# Fitting a nanobody to a scorpion RNase P subunit

How do you cover a surface where oily and charged side chains sit side by side? Burying the oily ones pays, but burying a charge without a partner is costly. That was the problem posed by a patch of strands, loop and helix on the ribonuclease P protein subunit p14-like from Centruroides. Every structure and binding outcome here was predicted, with no experiment behind it.

The target, possibly one domain of the full protein: MEFLEEASPYKDKEFCYLDVFLEFDRNYENEIDENHFKCIVVQALQQMFGIVGSAIDIDVLKYREEDRRAFLRCPGKKVEKVRIALTIFSSYENVNCCFRINKVTPDLTSLSKNT

The starting nanobody, 126 residues long: QVQLQESGGGLVAAGGSLRLSCAASGNISELVAAGWYRQAPGKERELVASISLDGRTNYADSVKGRFTISRDNAKNTVYLAMASLKPEDTAVYYCAANDLESLSFGSNLLRDFVYWGQGTQVTVSS

Predicted complex (target, then binder):
């Protein structure tokens, strides 16, 4: 039994949405397009939870390359796994980084509100 | 490319009921938010009701308890059931909607609507 799914505040919702930024220290200058950003998210899930994590259904609904900000959609019962994997992810291609999670919500219309 | 068409407006006596419909057509994948606005002569256009994809609703205080917004996702249609109508409800009623392509950073999908209908007149006689 996966205790993180039972602990999810949105386990009875079909989808949950995340507003996230991928931040590097000032030395990372490679371009990250939408497909690449999704690959990094999947890599974070795989690093934390292995193949089970990488199988979580993640959609990038919107991506802004300038500040590496994305709106993500995942199954509501998986949202705590996604949050944990993103929170712990700290390095990519030997450059320190972090995901900053600005919002987690089951309501798509509240996702885009805040700055 | 996306068109919204209102129907169901008309003349009704105070205390009566009407049901407005808004059908979306064109190259729209799925509505994620919709709303009804109204504008009386000489007044600013105001939000009457809104509904999100997951069914969450919001109402103006002046219509709360009398109006009900709903939708049929299979038909891409939004409804406004209006009961206990008052002369103050007389206005042109506009349908507004957003789809996934309307999503943007910093916008309010329940307020910053991209698609608009032409409007339908509702007149409530005293």
């Amino acid at each position: 039994m996966e205790f993180l799914e039972e602990a999810s505040p949105y386990k009875d919702k079909e989808f949950c949405y995340l507003d996230v930024f991928l931040e590097f220290d000032r030395n990372y200058e490679n371009e990250i397009d939408e497909n690449h950003f999704k690959c990094i998210v999947v890599q974070a899930l795989q690093q934390m939870f292995g193949i089970v994590g990488s199988a979580i259904d993640i959609d990038v609904l919107k991506y802004r390359e300038e500040d590496r900000r994305a709106f993500l959609r995942c199954p509501g019962k998986k949202v705590e796994k996604v949050r944990i994997a993103l929170t712990i992810f700290s390095s990519y291609e030997n450059v320190n980084c972090c995901f900053r999670i600005n919002k987690v919500t089951p309501d798509l219309t509240s996702l885009s509100k805040n700055t | 490319q996306v068109q919204l068409q209102e129907s169901g407006g008309g003349l009704v006596a105070a205390g009566g009921s009407l049901r407005l419909s808004c059908a979306a057509s064109g190259n729209i994948s799925e509505l994620v938010a919709a709303g009804w606005y109204r504008q009386a002569p000489g007044k600013e256009r105001e939000l009457v009701a809104s509904i999100s994809l997951d069914g969450r609703t919001n109402y103006a205080d002046s219509v709360k308890g009398r109006f009900t917004i709903s939708r049929d996702n299979a038909k891409n249609t939004v409804y406004l059931a209006m009961a206990s109508l008052k002369p103050e409800d007389t206005a042109v009623y506009y349908c507004a909607a957003n789809d996934l392509e309307s999503l943007s950073f910093g916008s309010n999908l329940l307020r910053d609507f991209v698609y608009w209908g032409q409007g339908t007149q509702v007149t409530v006689s005293s």

Numbering runs sequentially along each chain and follows no antibody scheme. Each mutant was built on the best design so far, the incumbent, and compared with it.

## 1. p.Phe105Met

The binder's Phe105, in CDR3, became a flexible methionine. Its partners were unknown, because the starting design could not be placed reliably on the target. Scoring the change suggested poorer binding. The mutant had no reliable placement either, leaving no contacts to explain the result.

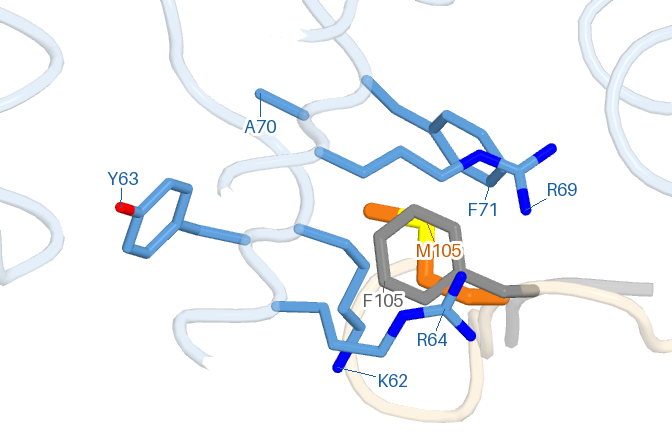
The p.Phe105Met change near target Lys62, Tyr63, Arg64 and Phe71, with the old side chain gray, the new one orange and target residues blue. In every panel, a dashed line is a polar contact in that particular model; a bond that most other predictions lack is treated as absent in the text.

## 2. p.Ser104Ala and p.Phe105Asn

These CDR3 changes removed a hydroxyl and traded a ring for an amide, again with no known contacts to start from. Against the incumbent, the predicted advantage went to the incumbent. The mutant's position remained uncertain, and the effects of the two changes could not be separated.

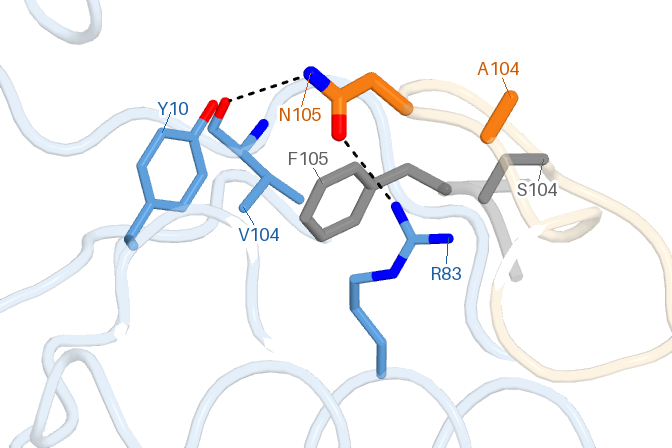
The p.Phe105Asn and p.Ser104Ala changes with target Tyr10, Arg83 and Val104, the old binder superimposed on the new pose.

## 3. p.Leu53Ile and p.Arg56Val

In CDR2, two residues with no established partners became β-branched hydrophobics, removing a positive charge. From what the model said, the pair likely enhanced binding greatly, and the mutant became the incumbent.

A well-defined complex appeared, with the binder's Ile53 against target Leu108 and its Val56 against target Asp107. Compact side chains may have let CDR2 settle onto this stretch, though neither change was tested alone.

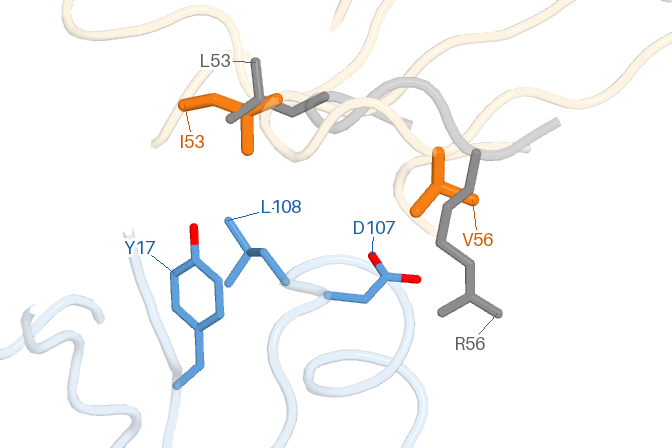
The p.Arg56Val and p.Leu53Ile changes beside target Tyr17, Asp107 and Leu108.

## 4. p.Val56Met, p.Leu103Ser and p.Leu110Val

The binder's Val56 had rested on target Asp107, and its Leu110 on target Thr109. Its Leu103, in CDR3, had nestled among target Leu61, Lys62, Phe71 and Leu108, with a backbone hydrogen bond to Lys62.

Scoring the trio suggested much poorer binding, and the model could no longer place the nanobody. A small polar serine in that largely oily pocket was a plausible culprit, but three contact points had changed at once.

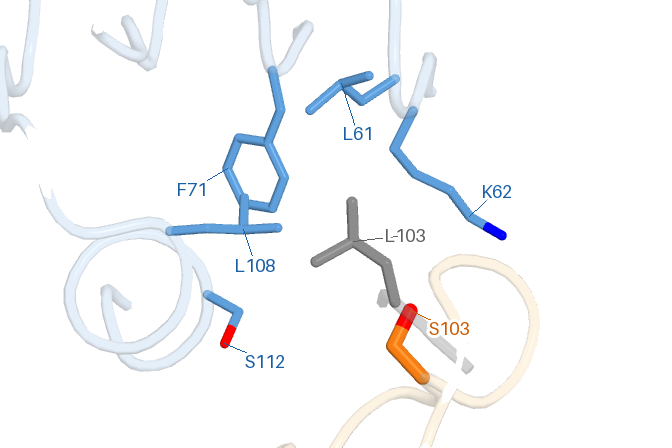
The p.Leu103Ser change superimposed on the earlier pose, with target Leu61, Lys62, Phe71 and Leu108.

## 5. p.Leu103Ile and p.Ser107Met

The binder's Leu103 had filled that pocket, while its Ser107, also in CDR3, had made backbone hydrogen bonds with target Ser112. In predicted binding, the incumbent had the advantage.

Ile103 kept only the backbone bond to target Lys62, and Met107 just grazed target Ser112, to which the binder's Gly106 also lost its bond. New contacts, from binder Glu101 to target Lys62 and binder Leu109 to target Leu108, apparently did not make up for the rearrangement.

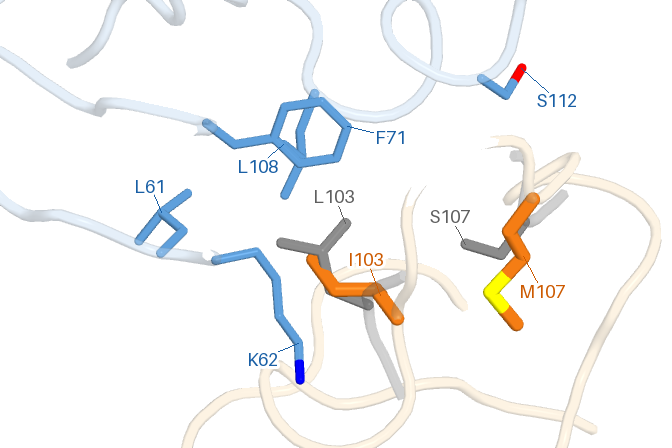
The p.Leu103Ile and p.Ser107Met changes with target Leu61, Lys62, Phe71, Leu108 and Ser112.

## 6. p.Ser52Asp, p.Phe105Thr and p.Ser107Gly

The binder's Ser52, in CDR2, had brushed target Asp107 and Thr109, and its Ser107 had bonded to target Ser112. Its Phe105 had lain across target Lys62, Tyr63, Arg64, Arg69, Ala70 and Phe71.

According to the model, these changes likely diminished binding severely, and no dependable pose survived. Threonine could hardly cover what the ring had, and the new aspartate may have been repelled by target Asp107.

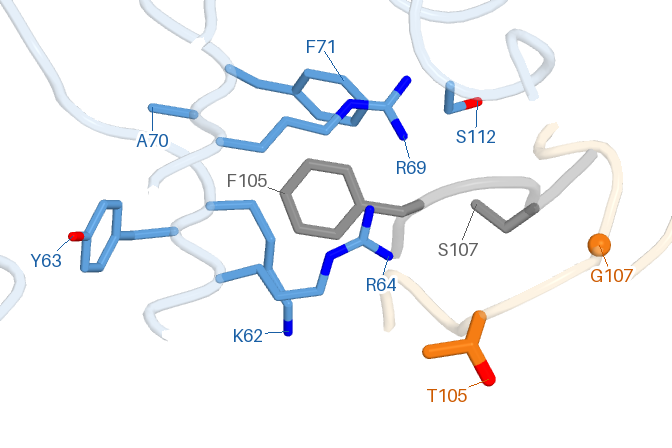
The p.Phe105Thr and p.Ser107Gly changes superimposed on the earlier pose, with target Lys62, Tyr63, Arg64, Phe71 and Ser112.

## 7. p.Asn108Asp

The binder's Asn108, in CDR3, had leaned on target Lys113, and aspartate offered the same shape with a negative charge. Scoring it suggested better binding, so this mutant became the incumbent.

Asp108 leaned on the same lysine. No salt bridge appeared, but attraction between the opposite charges was a reasonable explanation.

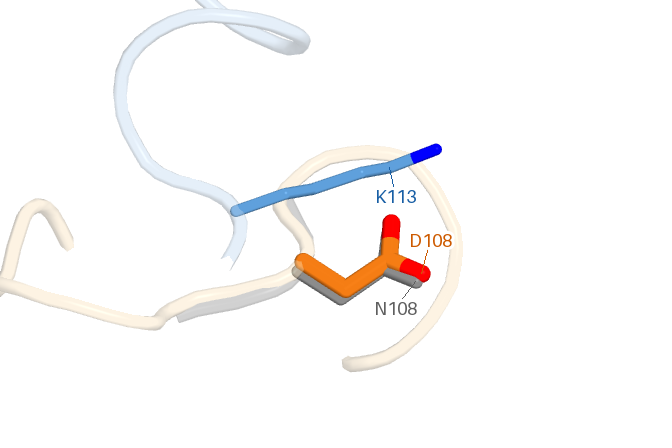
The p.Asn108Asp change next to target Lys113.

## 8. p.Asp54Phe, p.Ser104Gln, p.Phe105Asp and p.Leu110Asn

The binder's Asp54, in CDR2, had hydrogen-bonded to target Tyr17 and the backbone of target Leu108, despite lying near the like-charged Asp107. In CDR3, Ser104 had skimmed target Lys62, Phe71 and Ser112, Phe105 had covered its broad patch, and Leu110 had met target Thr109.

The predicted advantage lay heavily with the incumbent, and the mutant found no convincing pose. Losing a hydrogen-bonding anchor and an aromatic one together was probably too much.

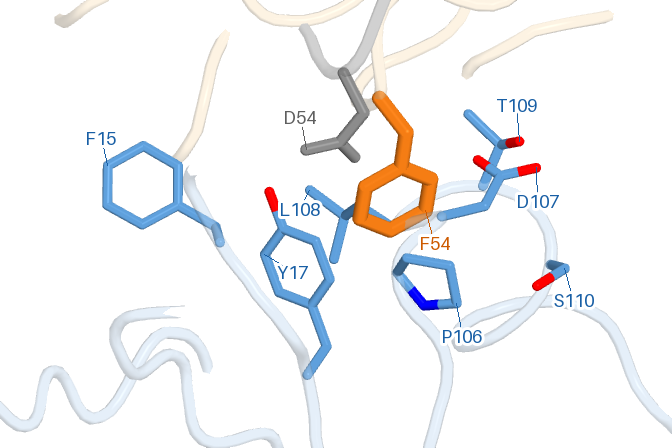
The p.Asp54Phe change superimposed on the earlier pose, with target Tyr17, Asp107 and Leu108.

## 9. p.Leu103Ile

This change now came alone, at the binder leucine that had contacted target Leu61, Lys62, Phe71 and Leu108. From what the model said, it likely had little or no effect on binding, and the incumbent stayed.

Ile103 kept the backbone bond to Lys62 and still sat against the other three, although binder Leu109 slipped off target Thr109. The pocket seemed to accept either isomer.

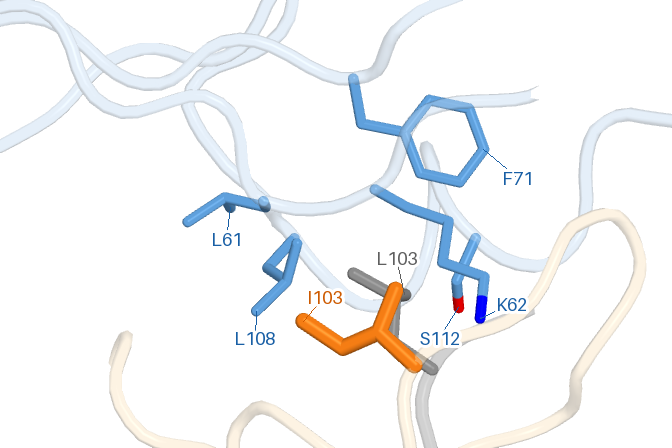
The p.Leu103Ile change among target Leu61, Lys62, Phe71 and Leu108.

## 10. p.Asp54Glu

This added one methylene to the binder aspartate that had bonded to target Tyr17 and the Leu108 backbone. Scoring it suggested poorer binding.

Glu54 made neither bond and only brushed target Pro106 and Asp107. With the charge unchanged, the likely trouble was reach: the longer side chain put its carboxylate out of position.

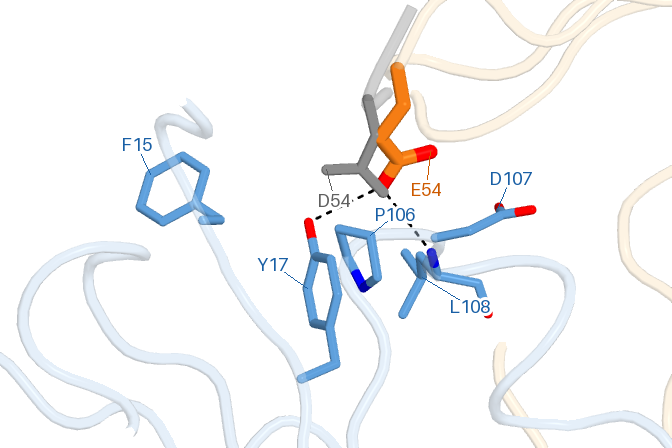
The p.Asp54Glu change with target Tyr17, Pro106, Asp107 and Leu108.

## 11. p.Ala33Asn

The binder's Ala33, in CDR1, had made no consistent contact with the target. Asparagine vs. the incumbent gave a large predicted advantage to the incumbent.

Asn33 reached target Thr109, but three CDR3 contacts vanished: binder Leu103 with target Leu61, binder Asp108 with target Lys113, and binder Leu110 with target Thr109. In this background, the larger side chain may have displaced the neighboring loop.

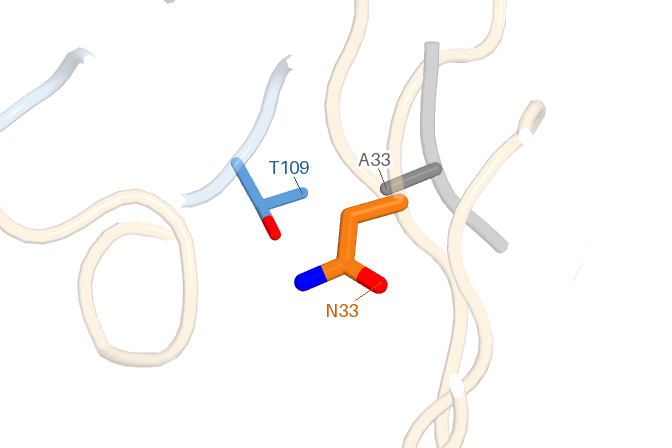
The p.Ala33Asn change beside target Thr109.

## 12. p.Ala33Asn, p.Asn98Leu, p.Glu101Ser and p.Ser107Met

The same CDR1 change came with three in CDR3. Of the four old residues, only Ser107 had steadily engaged the target, through backbone bonds with Ser112 and Lys113. The model indicated that the set likely enhanced binding, and all four passed into the new incumbent.

Asn33 again met target Thr109, Met107 just grazed target Ser112, and Leu98 and Ser101 had no lasting partners. The binder's Leu103 even lost its packing on target Leu61, Phe71 and Leu108. These contacts did not explain the gain. Perhaps a reshaped CDR3 accommodated the asparagine that had fared so badly alone.

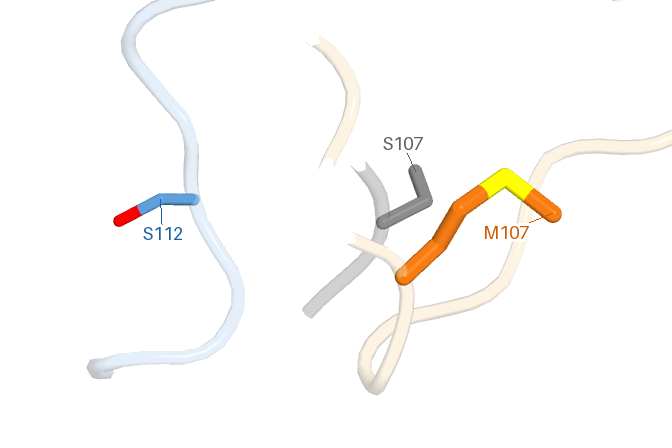
The p.Ser107Met change next to target Ser112.

## 13. p.Leu103Gly, p.Ser104Asn and p.Leu109Thr

In CDR3, Leu103 had retained its backbone bond to target Lys62, Ser104 had skimmed that lysine, and Leu109 had pressed on target Leu108 and Thr109. Scoring these changes suggested far poorer binding.

The nanobody no longer docked convincingly. Glycine may have loosened the loop while threonine removed hydrophobic cover, but their shares were unknown.

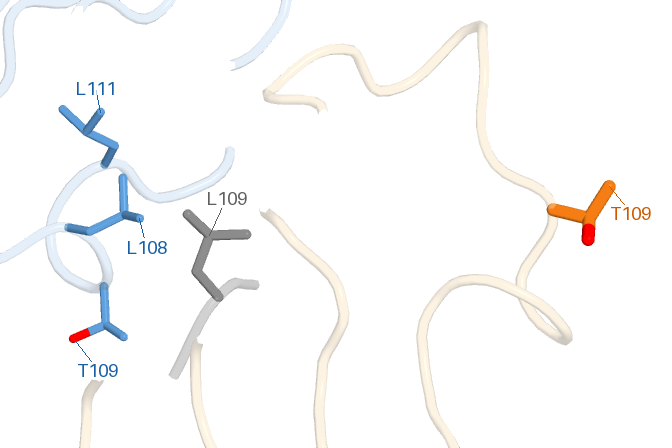
The p.Leu109Thr change superimposed on the earlier pose, with target Leu108, Thr109 and Leu111.

## 14. p.Val56Thr, p.Leu103Met, p.Phe105Tyr and p.Leu109Ala

All four binder residues had touched the target: Val56 at Asp107, Leu103 at Lys62, Phe105 across its patch, and Leu109 at Leu108 and Thr109. The predicted comparison strongly favored the incumbent.

The mutant lacked a trustworthy pose. Tyrosine's hydroxyl may have fitted poorly, or alanine may have left a gap, and no single change could be blamed.

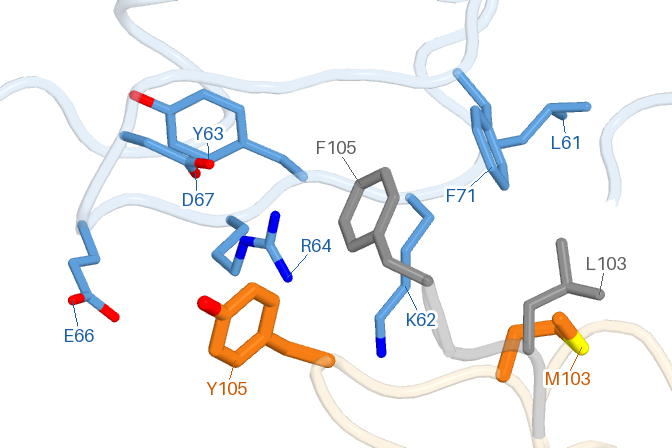
The p.Phe105Tyr and p.Leu103Met changes superimposed on the earlier pose, with target Leu61, Lys62, Tyr63, Arg64 and Phe71.

## 15. p.Ser102Thr, p.Leu103Ile and p.Leu110Ala

In CDR3, Ser102 had had no steady partner, Leu103 had bonded through its backbone to target Lys62, and Leu110 had only grazed target Thr109. From what the model said, the changes likely enhanced binding, making this mutant the incumbent.

Ile103 kept the bond and added packing against target Lys62 and Phe71. Thr102 remained unengaged, and Ala110 still grazed target Thr109. The restored packing may have helped, but isoleucine alone had been neutral earlier, so the credit belonged to the set.

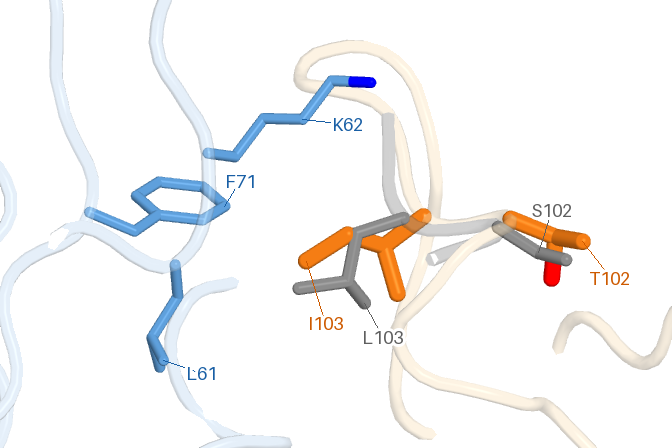
The p.Leu103Ile and p.Ser102Thr changes with target Leu61, Lys62 and Phe71.

## 16. p.Asp54Glu

In this incumbent, the binder's Asp54 had still bonded to target Tyr17 and the Leu108 backbone, and had packed against target Tyr17 and Asp107. Scoring glutamate here suggested poorer binding.

Glu54 held on to Tyr17 and stayed near the charge of Asp107, but lost the backbone bond. Binder Ile53 also came off target Leu108. That backbone bond disappeared in both glutamate mutants, suggesting it needed aspartate's shorter reach.

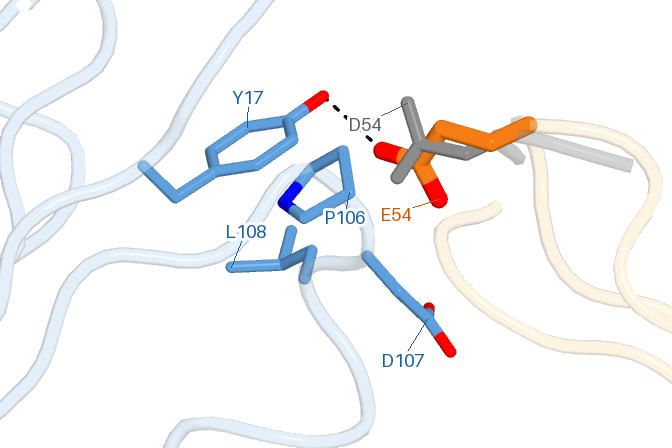
The p.Asp54Glu change with target Tyr17, Pro106, Asp107 and Leu108.

## 17. p.Glu30Ile and p.Ile53Pro

The binder's Glu30, in CDR1, had formed a salt bridge with target Arg73, and its Ile53 had rested on target Leu108. The incumbent held a large advantage in predicted binding.

Ile30 made only a glancing contact with the arginine. Pro53 still met target Leu108, but binder Leu109 no longer did. The lost salt bridge, a proline-constrained CDR2, or both could have been responsible.

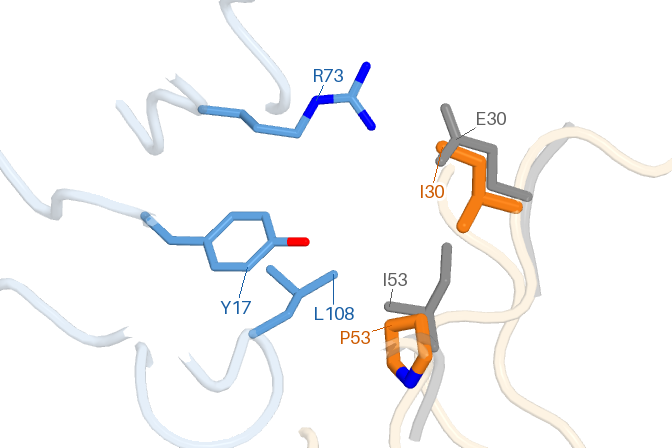
The p.Glu30Ile and p.Ile53Pro changes with target Tyr17, Arg73 and Leu108.

## What the target wanted

The best design was mutant 15, which gathered the changes from mutants 3, 7 and 12 along with its own. It had a confidently modelled interface and far better predicted binding than the start.

Its sequence: QVQLQESGGGLVAAGGSLRLSCAASGNISELVNAGWYRQAPGKERELVASISIDGVTNYADSVKGRFTISRDNAKNTVYLAMASLKPEDTAVYYCAALDLSTISFGMDLARDFVYWGQGTQVTVSS

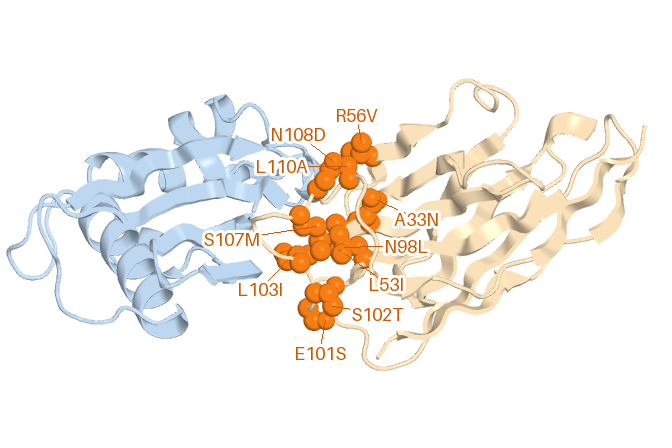
The whole final complex, with the target pale blue, the binder pale orange and side chains that differ from the start as orange spheres.

On the target's strands, the predictions favored phenylalanine at binder position 105, spread over Lys62 to Arg64 and Arg69 to Phe71. Every mutant that replaced it fared worse, though most carried other changes. Nearby, they favored isoleucine or leucine at 103, with its backbone bonded to target Lys62. Binder Leu100 covered target Leu61, and binder Glu30 paired with target Arg73.

Around target Leu108, the favored design placed hydrophobic residues: the binder's Val32, Ile53 and Leu109. It set a short carboxylate, Asp54, where it could bond to both target Tyr17 and the Leu108 backbone. Binder Ser52 hydrogen-bonded to target Asp107, with Val56 packed alongside. Aspartate at binder position 108 helped when introduced, although its contact with target Lys113 was not part of the final interface.

The predictions argued against lengthening the binder's Asp54, and against combinations that stripped its Phe105, shrank 103 or 109, or paired the loss of Glu30 with proline at 53. They also showed that context mattered: Asn33, packed on target Thr109, was favored only alongside changes in CDR3.